The target is a bacterial PemK/MazF family toxin from a type II toxin-antitoxin system: MTSWEVYEADLGWGPHPVVVISHPARATRKEFVEILDCATQRATRPPQDHEVVLGQSDGLDWPTFCKCDCIYAVPRGELKKHRGNVALERRRQIVRTVISAHGWNAL

The starting binder is a nanobody, numbered sequentially along the chain: QVQLVESGGGLVQAGGSLRLSCVVSGSDFSYSNYGWYRQAPGKQRELVAAIFDDGYTHYVDSVKGRFTISKDNAKKTVYLQMNSLKPEDTADYFCNLWYGDGGIGEVWGQGTQVTVSS

Computed backbone of the complex, before any changes:
């Protein structure tokens, strides 16, 4: 397990995609990993300011919002099924969106 | 255990229509999501259409306007209506079940072959 991998996690309401954003050393060693939660794009709407759309190049079968406004720490054992890796271009979009969603770009 | 049984495949001329069925047993049919996938020889299995437990549907661009996914809760059956069939639609078609917002569950049917001749 390392940064930018996409997994399915079941946190109590069924499997759904998550993106690992932990530093690679943490993702390898720590009991808890930092993730961004994802949700299926169930309507034809543009992403909100905190959302980045993932798709087939990221290991997902349909457009999926990666929600960048809340970073969760979850037990590494909750990450079950590896789906793929976030594409490099999307990694940059996610980083910028995490920064802006937390107001860090206004420092 | 959940079982998925596909049927309705066959040989059809280009421009024709077929309706695939996936009969589901051993699950809470209404609370599950279903997808039709296809695999041509030597290619990876790819999504065709998905229907979610809330009725939302998604289609890949190559089938939009030609294919329709639907379900009948009383019969515990998922359908794929395929119209305006093209030779590139030739593949084995598979039904898949999952829960939540995840994709591709562990449960697959055995598949049904669709062959579209020119």
């Amino acid at each position: 397990m390392t940064s930018w991998e996409v997994y399915e996690a079941d946190l109590g309401w069924g499997p759904h995609p998550v993106v690992v954003i932990s530093h690679p050393a943490r993702a390898t060693r720590k009991e808890f990993v930092e993730i961004l939660d994802c949700a299926t794009q169930r309507a034809t709407r543009p992403p909100q300011d905190h959302e980045v759309v993932l798709g087939q190049s990221d290991g997902l079968d349909w457009p999926t919002f990666c929600k960048c406004d809340c970073i969760y720490a979850v037990p590494r054992g909750e990450l079950k099924k590896h789906r793929g890796n976030v594409a490099l271009e999307r990694r940059r979009q996610i980083v910028r969106t995490v920064i802006s969603a937390h107001g860090w770009n206004a420092l | 255990q959940v079982q998925l049984v596909e049927s309705g495949g066959g040989l059809v001329q280009a421009g024709g229509s077929l309706r695939l069925s996936c009969v589901v047993s051993g699950s809470d049919f209404s609370y599950s999501n279903y997808g039709w996938y296809r695999q041509a020889p030597g290619k990876q299995r790819e999504l065709v259409a998905a229907i979610f437990d809330d009725g939302y549907t998604h289609y890949v661009d190559s089938v939009k306007g030609r294919f329709t996914i639907s379900k009948d809760n009383a019969k515990k059956t998922v359908y794929l209506q395929m119209n305006s069939l093209k030779p590139e639609d030739t593949a084995d078609y598979f039904c898949n079940l999952w829960y939540g917002d995840g994709g591709i569950g562990e449960v697959w049917g055995q598949g049904t072959q669709v062959t579209v001749s020119s």

The site is mostly loops, around toxin Pro15, Gln41 to Ala43, Leu60 to Pro63 and Lys81, with strands supplying Glu8, His16, Thr40 and Arg83. At the outset, the nanobody's CDR2 meets toxin Arg42 and Trp62, its framework touches Asp61 and Trp62, and CDR3 runs past Thr40, Pro15, Glu8 and Lys81. All structures and binding effects here are computed and would need testing at the bench. Each candidate is compared with the parent sequence, the best design up to that point.

## Candidate 1: position 58

His58Tyr, in CDR2, scores above the start and becomes the parent sequence. Both rings rest against toxin Trp62 and Pro63, while binder Leu47 loses touch with Trp62. With no new partner gained, the larger ring may simply cover this nonpolar patch better.

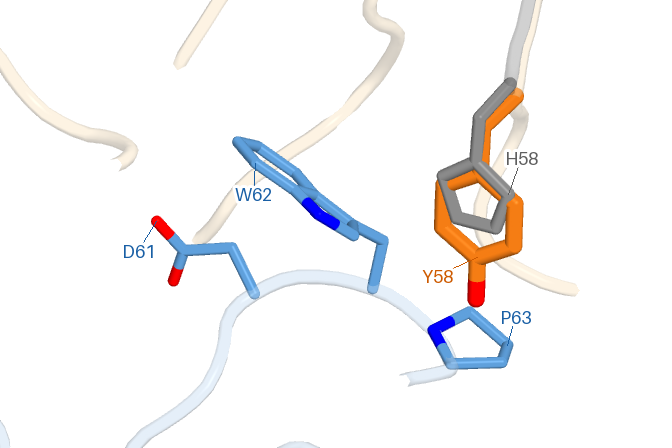
His58Tyr beside toxin Trp62 and Pro63, with the old side chain gray, the new one orange and target residues blue. In every panel, a dashed line is a polar contact in that particular model; the description keeps to bonds found in a majority of the models.

## Candidate 2: position 54

Asp54Ile, also in CDR2, is predicted to bind far worse. The aspartate forms a salt bridge with toxin Arg42, which isoleucine cannot do, and the variant has no reliable placement. That charge pair probably helps anchor the loop.

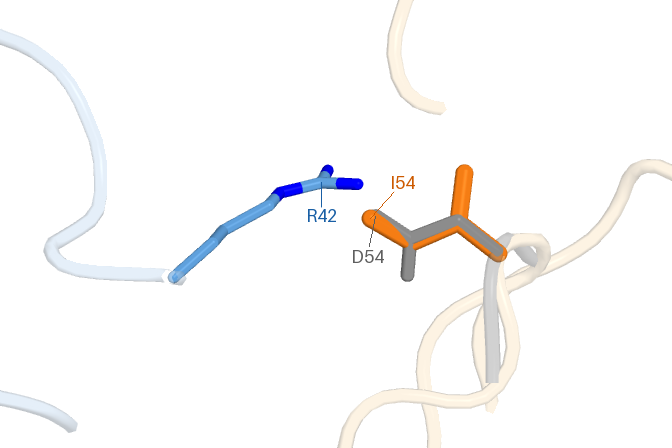
Asp54Ile near toxin Arg42, overlaid on the parent's pose.

## Candidate 3: positions 52, 56 and 105

Phe52Leu, Tyr56Trp and Gly105Asp together score below the parent sequence. Phe52 lies against toxin Thr40, Arg42 and Trp62; Tyr56 touches Arg42 and hydrogen-bonds to the Gln41 backbone; Gly105 only grazes Lys81. Reshaping both CDR2 rings may spoil their fit, but the new pose is uncertain and no single replacement can be blamed.

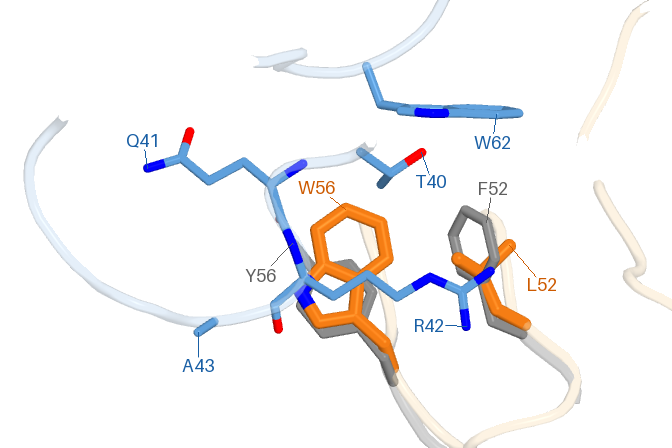
Phe52Leu and Tyr56Trp near toxin Gln41, Arg42 and Trp62, overlaid on the parent's pose.

## Candidate 4: positions 52 and 58

Pairing Phe52Gln with Tyr58Met is expected to hurt badly. Both original rings contact toxin Trp62, and the variant cannot be docked with confidence. Flexible chains are plausibly poor substitutes for flat aromatic faces here.

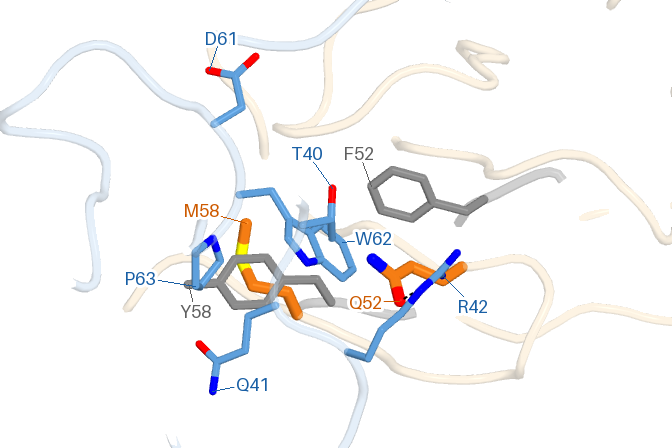
Phe52Gln and Tyr58Met with toxin Arg42, Trp62 and Pro63.

## Candidate 5: positions 100 and 101

In CDR3, Gly100Ala with Asp101Tyr scores far below the parent sequence. Gly100 is peripheral, but Asp101 bridges to toxin Arg42 and hydrogen-bonds to Thr40 and, through its backbone, Pro15. No dependable pose emerges. Trading that carboxylate for a bulky ring is the likelier cause, though it is not isolated.

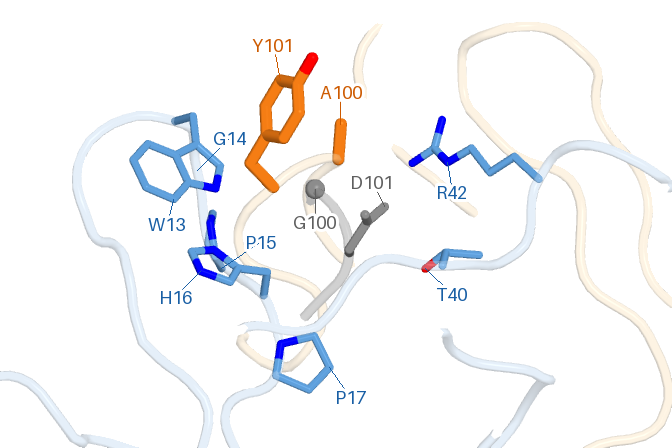
Gly100Ala and Asp101Tyr near toxin Pro15, Thr40 and Arg42, overlaid on the parent's pose.

## Candidate 6: positions 53, 54 and 102

The combination of Asp53Glu, Asp54Tyr and Gly102Lys is predicted to bind much worse. Both aspartates pair with toxin Arg42, while the Gly102 backbone hydrogen-bonds to Pro15 and Arg83. The variant's position is unresolved; lost charge at 54 and added bulk at 102 could each contribute.

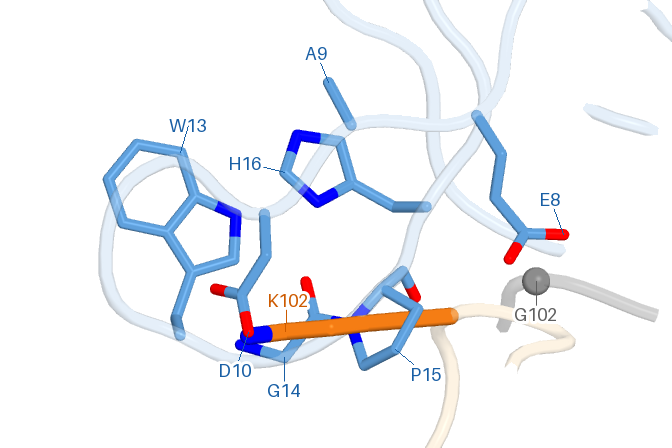
Gly102Lys near toxin Glu8, Pro15 and His16, overlaid on the parent's pose.

## Candidate 7: positions 99 and 104

Tyr99Glu with Ile104Asp scores level with the parent sequence and is not kept. Glu99, like the tyrosine, only brushes toxin Pro15. Asp104 gains salt bridges to Lys81 and Arg83, but puts a negative charge beside Asp61, where isoleucine made a simple contact. Attraction and repulsion may cancel.

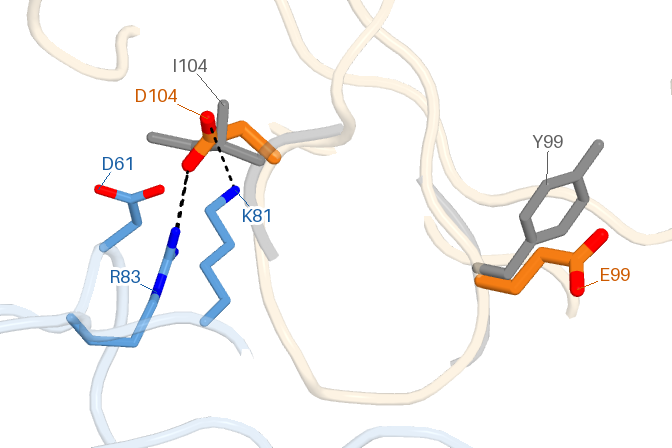
Ile104Asp and Tyr99Glu with toxin Asp61, Lys81 and Arg83.

## Candidate 8: position 102

Gly102Asp alone is expected to hurt. Glycine brings the binder's backbone against toxin Pro15 and Arg83, and with aspartate the pose becomes doubtful. A carboxylate may be unwelcome so near toxin Glu8.

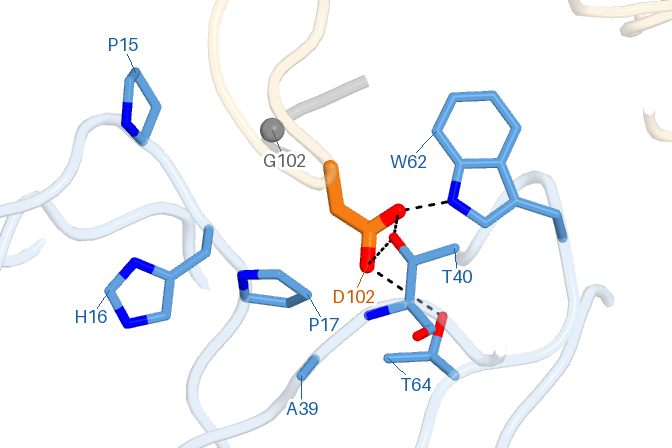
Gly102Asp with toxin Pro15, His16 and Pro17.

## Candidate 9: position 104

Ile104Pro is predicted to bind better and is carried forward. Proline only skims toxin Asp61, Lys81 and Arg83, giving up isoleucine's backbone hydrogen bond to Lys81, while binder Gly103 gains one to Arg83. Since direct contact shrinks, the benefit may come from proline restraining a glycine-rich loop.

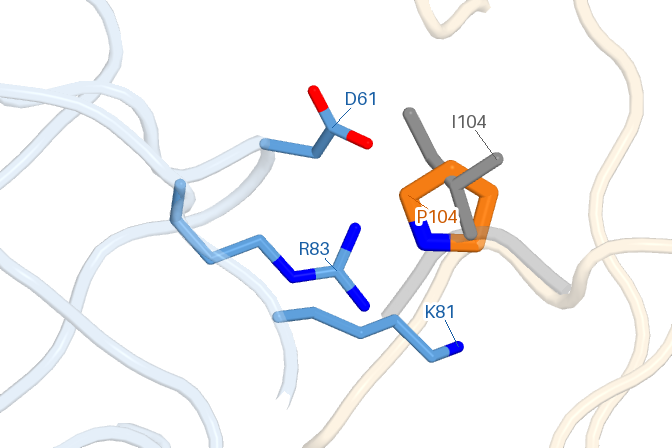
Ile104Pro with toxin Asp61, Lys81 and Arg83.

## Candidate 10: position 102

Gly102Glu scores far below the parent sequence. Glycine's backbone bonds to toxin Pro15 and Arg83 give way to an unsettled pose. As with aspartate, crowding and repulsion from Glu8 are plausible reasons.

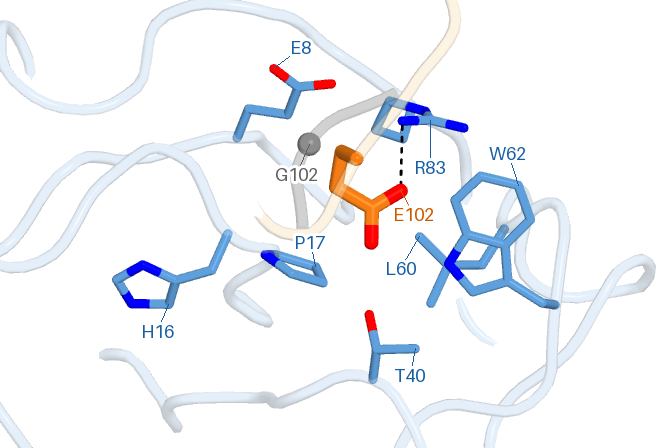
Gly102Glu with toxin Glu8, His16 and Arg83.

## Candidate 11: positions 98 and 102

Trp98Gln and Gly102Pro are together expected to hurt greatly, and leave no trustworthy pose. Glutamine removes a nonpolar surface from toxin Trp62, and proline lacks the backbone NH that glycine can offer to Pro15. Either could be responsible.

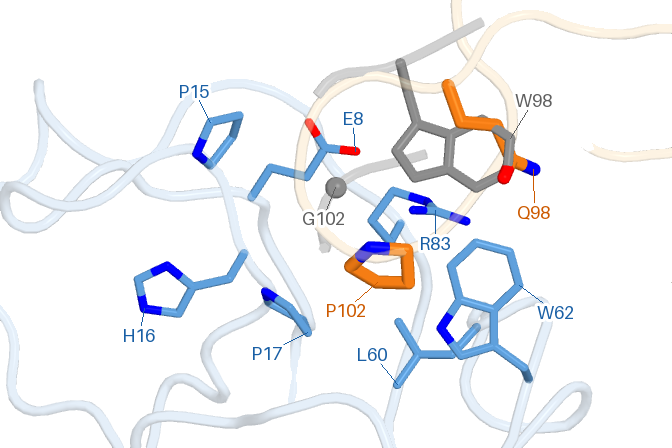
Trp98Gln and Gly102Pro with toxin Pro15, Trp62 and Arg83.

## Candidate 12: positions 102 and 106

Gly102Ser with Glu106Asp scores far above the parent sequence and replaces it. Where glycine offered only backbone, serine nestles against toxin Glu8, Pro15 and His16 and hydrogen-bonds to Glu8 and Arg83. A small hydroxyl, both donor and acceptor, suits such oppositely charged neighbors. Asp106 forms a salt bridge with Lys81, which the glutamate hardly reached, so both replacements may contribute.

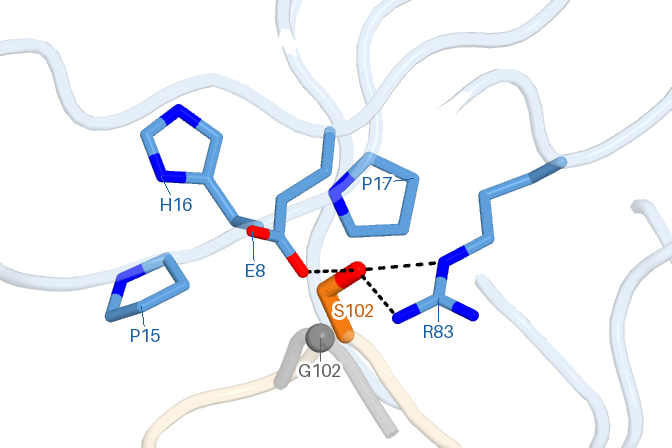
Gly102Ser with toxin Glu8, Pro15, His16 and Arg83.

## Candidate 13: positions 100 and 103

Gly100Ser plus Gly103Ile is predicted to bind far worse. Ser100 gains a hydrogen bond to the toxin's Pro15 backbone, and Ile103 leans on Glu8 and Pro15 to Pro17. However, position 103 loses its backbone bond to Arg83, and binder Asp101 loses its own to Pro15 along with its His16 contact. The new side chains seem to displace the loop.

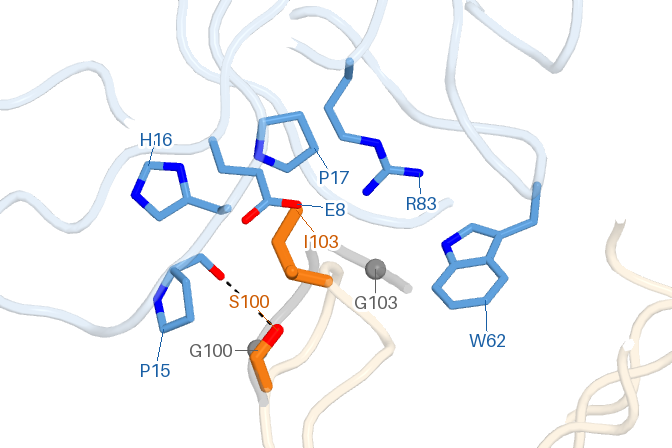
Gly100Ser and Gly103Ile with toxin Glu8, Pro15, His16 and Arg83.

## Candidate 14: positions 28, 31 and 98

Asp28Ile, Tyr31Arg and Trp98Leu together score far below the parent sequence. The two CDR1 residues have no lasting contact with the toxin, while Trp98 rests on its Trp62. The variant cannot be placed reliably, and the contacts do not identify the cause.

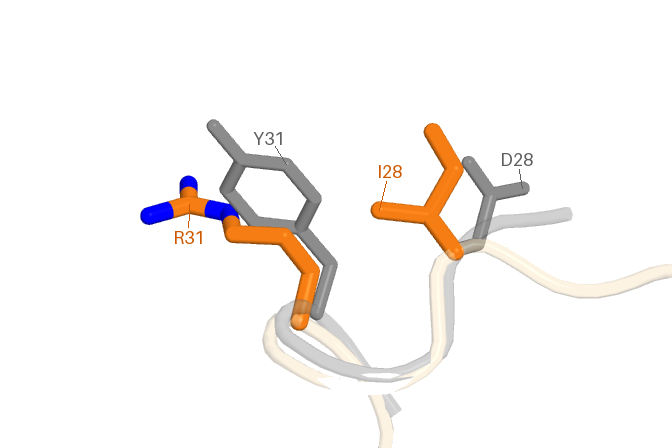
Asp28Ile and Tyr31Arg overlaid on the parent's pose, with no target residue near enough to draw.

## Candidate 15: positions 31, 98 and 99

Tyr31Arg, Trp98Leu and Tyr99Asp are together expected to help, and all enter the parent sequence. Arg31 stays clear of the toxin, and Leu98 keeps the Trp62 contact. Position 99 trades contact with Pro15 for salt bridges to Lys81 and Arg83, which apparently outweigh the like charge of nearby Glu8. Since the first two replacements also occur in candidate 14, the difference lies in adding Asp99, retaining Asp28, or both.

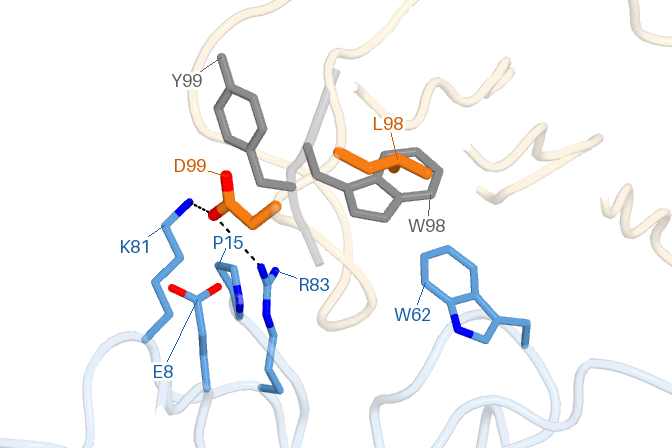
Tyr99Asp and Trp98Leu with toxin Glu8, Trp62, Lys81 and Arg83, the old binder overlaid on the new pose.

## Candidate 16: position 102

Ser102Leu is predicted to bind much worse. Leucine keeps the surrounding contacts and reaches toxin Pro17, but cannot make serine's hydrogen bonds to Glu8 and Arg83. Binder Asp99 also loses its bridge to Lys81, and Asp101 its backbone bond to Pro15, suggesting that the bulk pushes CDR3 out of place.

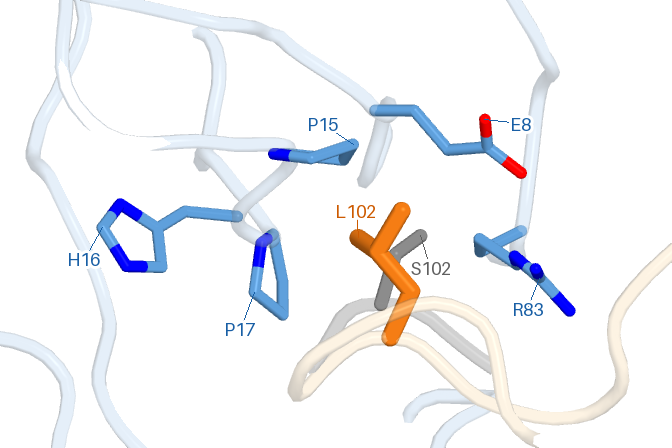
Ser102Leu with toxin Glu8, Pro15, Pro17 and Arg83.

## Candidate 17: positions 52, 54 and 102

Phe52Tyr, Asp54Pro and Ser102Phe score far below the parent sequence, with no credible pose. They remove Asp54's charge from toxin Arg42 and Ser102's hydroxyl from Glu8 and Arg83. Both positions have already proved sensitive, so little can be concluded about tyrosine at 52.

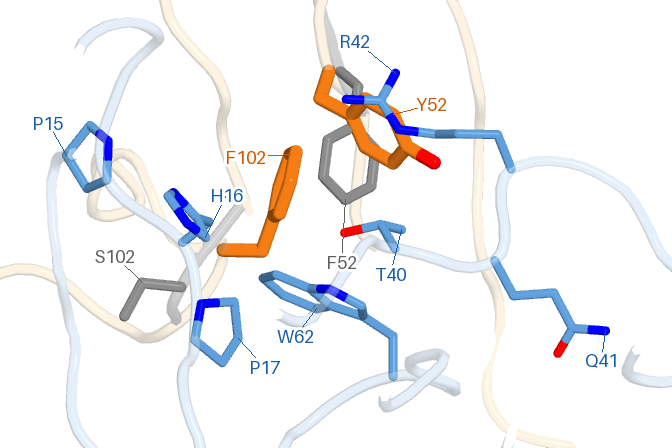
Ser102Phe and Phe52Tyr near toxin Pro15, Arg42 and Trp62, overlaid on the parent's pose.

## Candidate 18: positions 98 and 101

Leu98Asn with Asp101Gly is expected to hurt severely. Asparagine scarcely reaches toxin Trp62, and glycine gives up the bonds to Pro15, Thr40 and Arg42. Binder Ser102 shifts from Glu8, Pro15 and His16 toward Leu60 and Asp61, as though the loop has slipped its moorings.

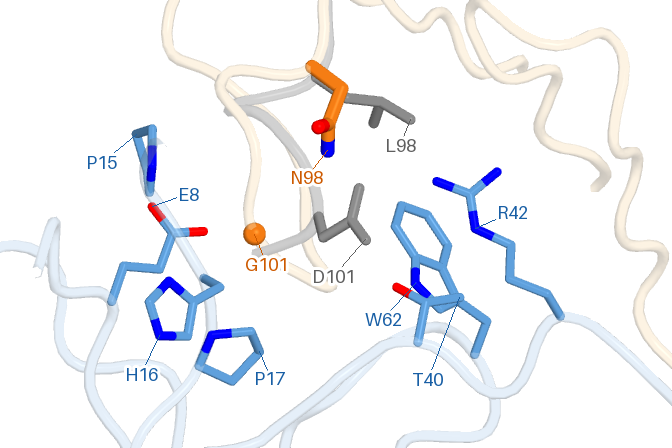
Leu98Asn and Asp101Gly with toxin Pro15, Thr40, Arg42 and Trp62.

## Candidate 19: position 104

The reversal Pro104Ile scores far below the parent sequence. In this background Pro104 makes a backbone hydrogen bond to toxin Arg83, whereas isoleucine only grazes its neighbors. This agrees with candidate 9 and supports the idea that proline shapes the loop.

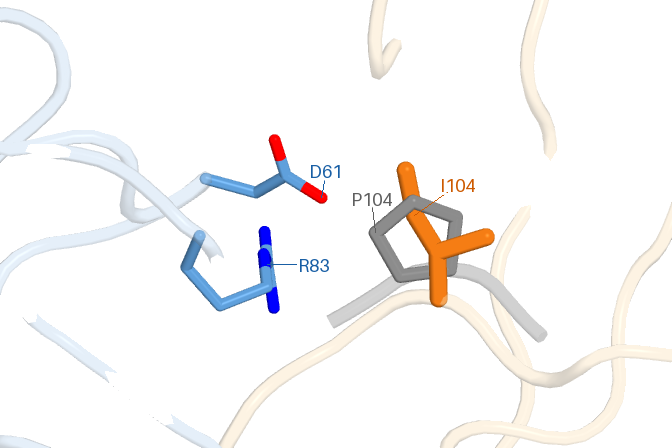
Pro104Ile with toxin Asp61 and Arg83.

## The resulting design

Candidate 15 is the best overall, with a confidently modelled interface, and is predicted to bind far better than the start. It carries Tyr31Arg, His58Tyr, Trp98Leu, Tyr99Asp, Gly102Ser, Ile104Pro and Glu106Asp.

Its sequence is: QVQLVESGGGLVQAGGSLRLSCVVSGSDFSRSNYGWYRQAPGKQRELVAAIFDDGYTYYVDSVKGRFTISKDNAKKTVYLQMNSLKPEDTADYFCNLLDGDSGPGDVWGQGTQVTVSS

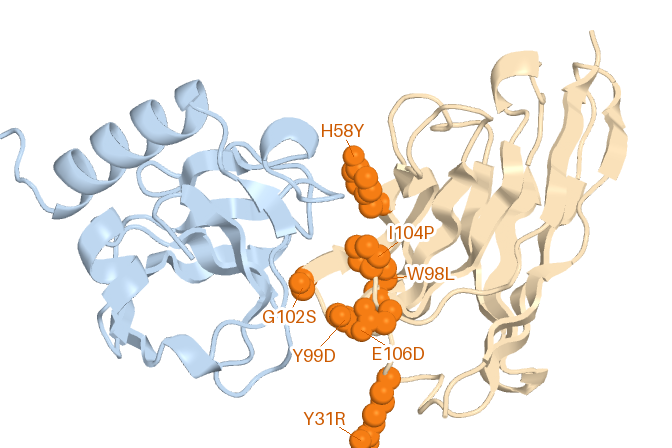
The final complex, target pale blue and binder pale orange, with side chains that differ from the start as orange spheres.

The predictions favor a binder that meets the toxin's basic residues with well-placed aspartates: Asp54 and Asp101 for Arg42, Asp99 for Lys81 and Arg83, and Asp106 for Lys81. Around toxin Trp62 they favor nonpolar surface, from the rings of Phe52 and Tyr58 and from leucine or tryptophan at 98. Binder Tyr56 and Tyr37 supply hydrogen bonds to toxin Gln41 and Asp61. Within CDR3, the preference is for a small hydroxyl at 102, between toxin Glu8 and Arg83, and proline at 104.

The computed results argue against bulky or acidic side chains at 102 and against removing the charge at 54. From combined replacements only, they also disfavor losing Asp101, swapping the CDR2 rings for flexible chains, making 98 polar, or enlarging Gly100 and Gly103. Extra contact seems to help only when CDR3 keeps its existing hold on the toxin.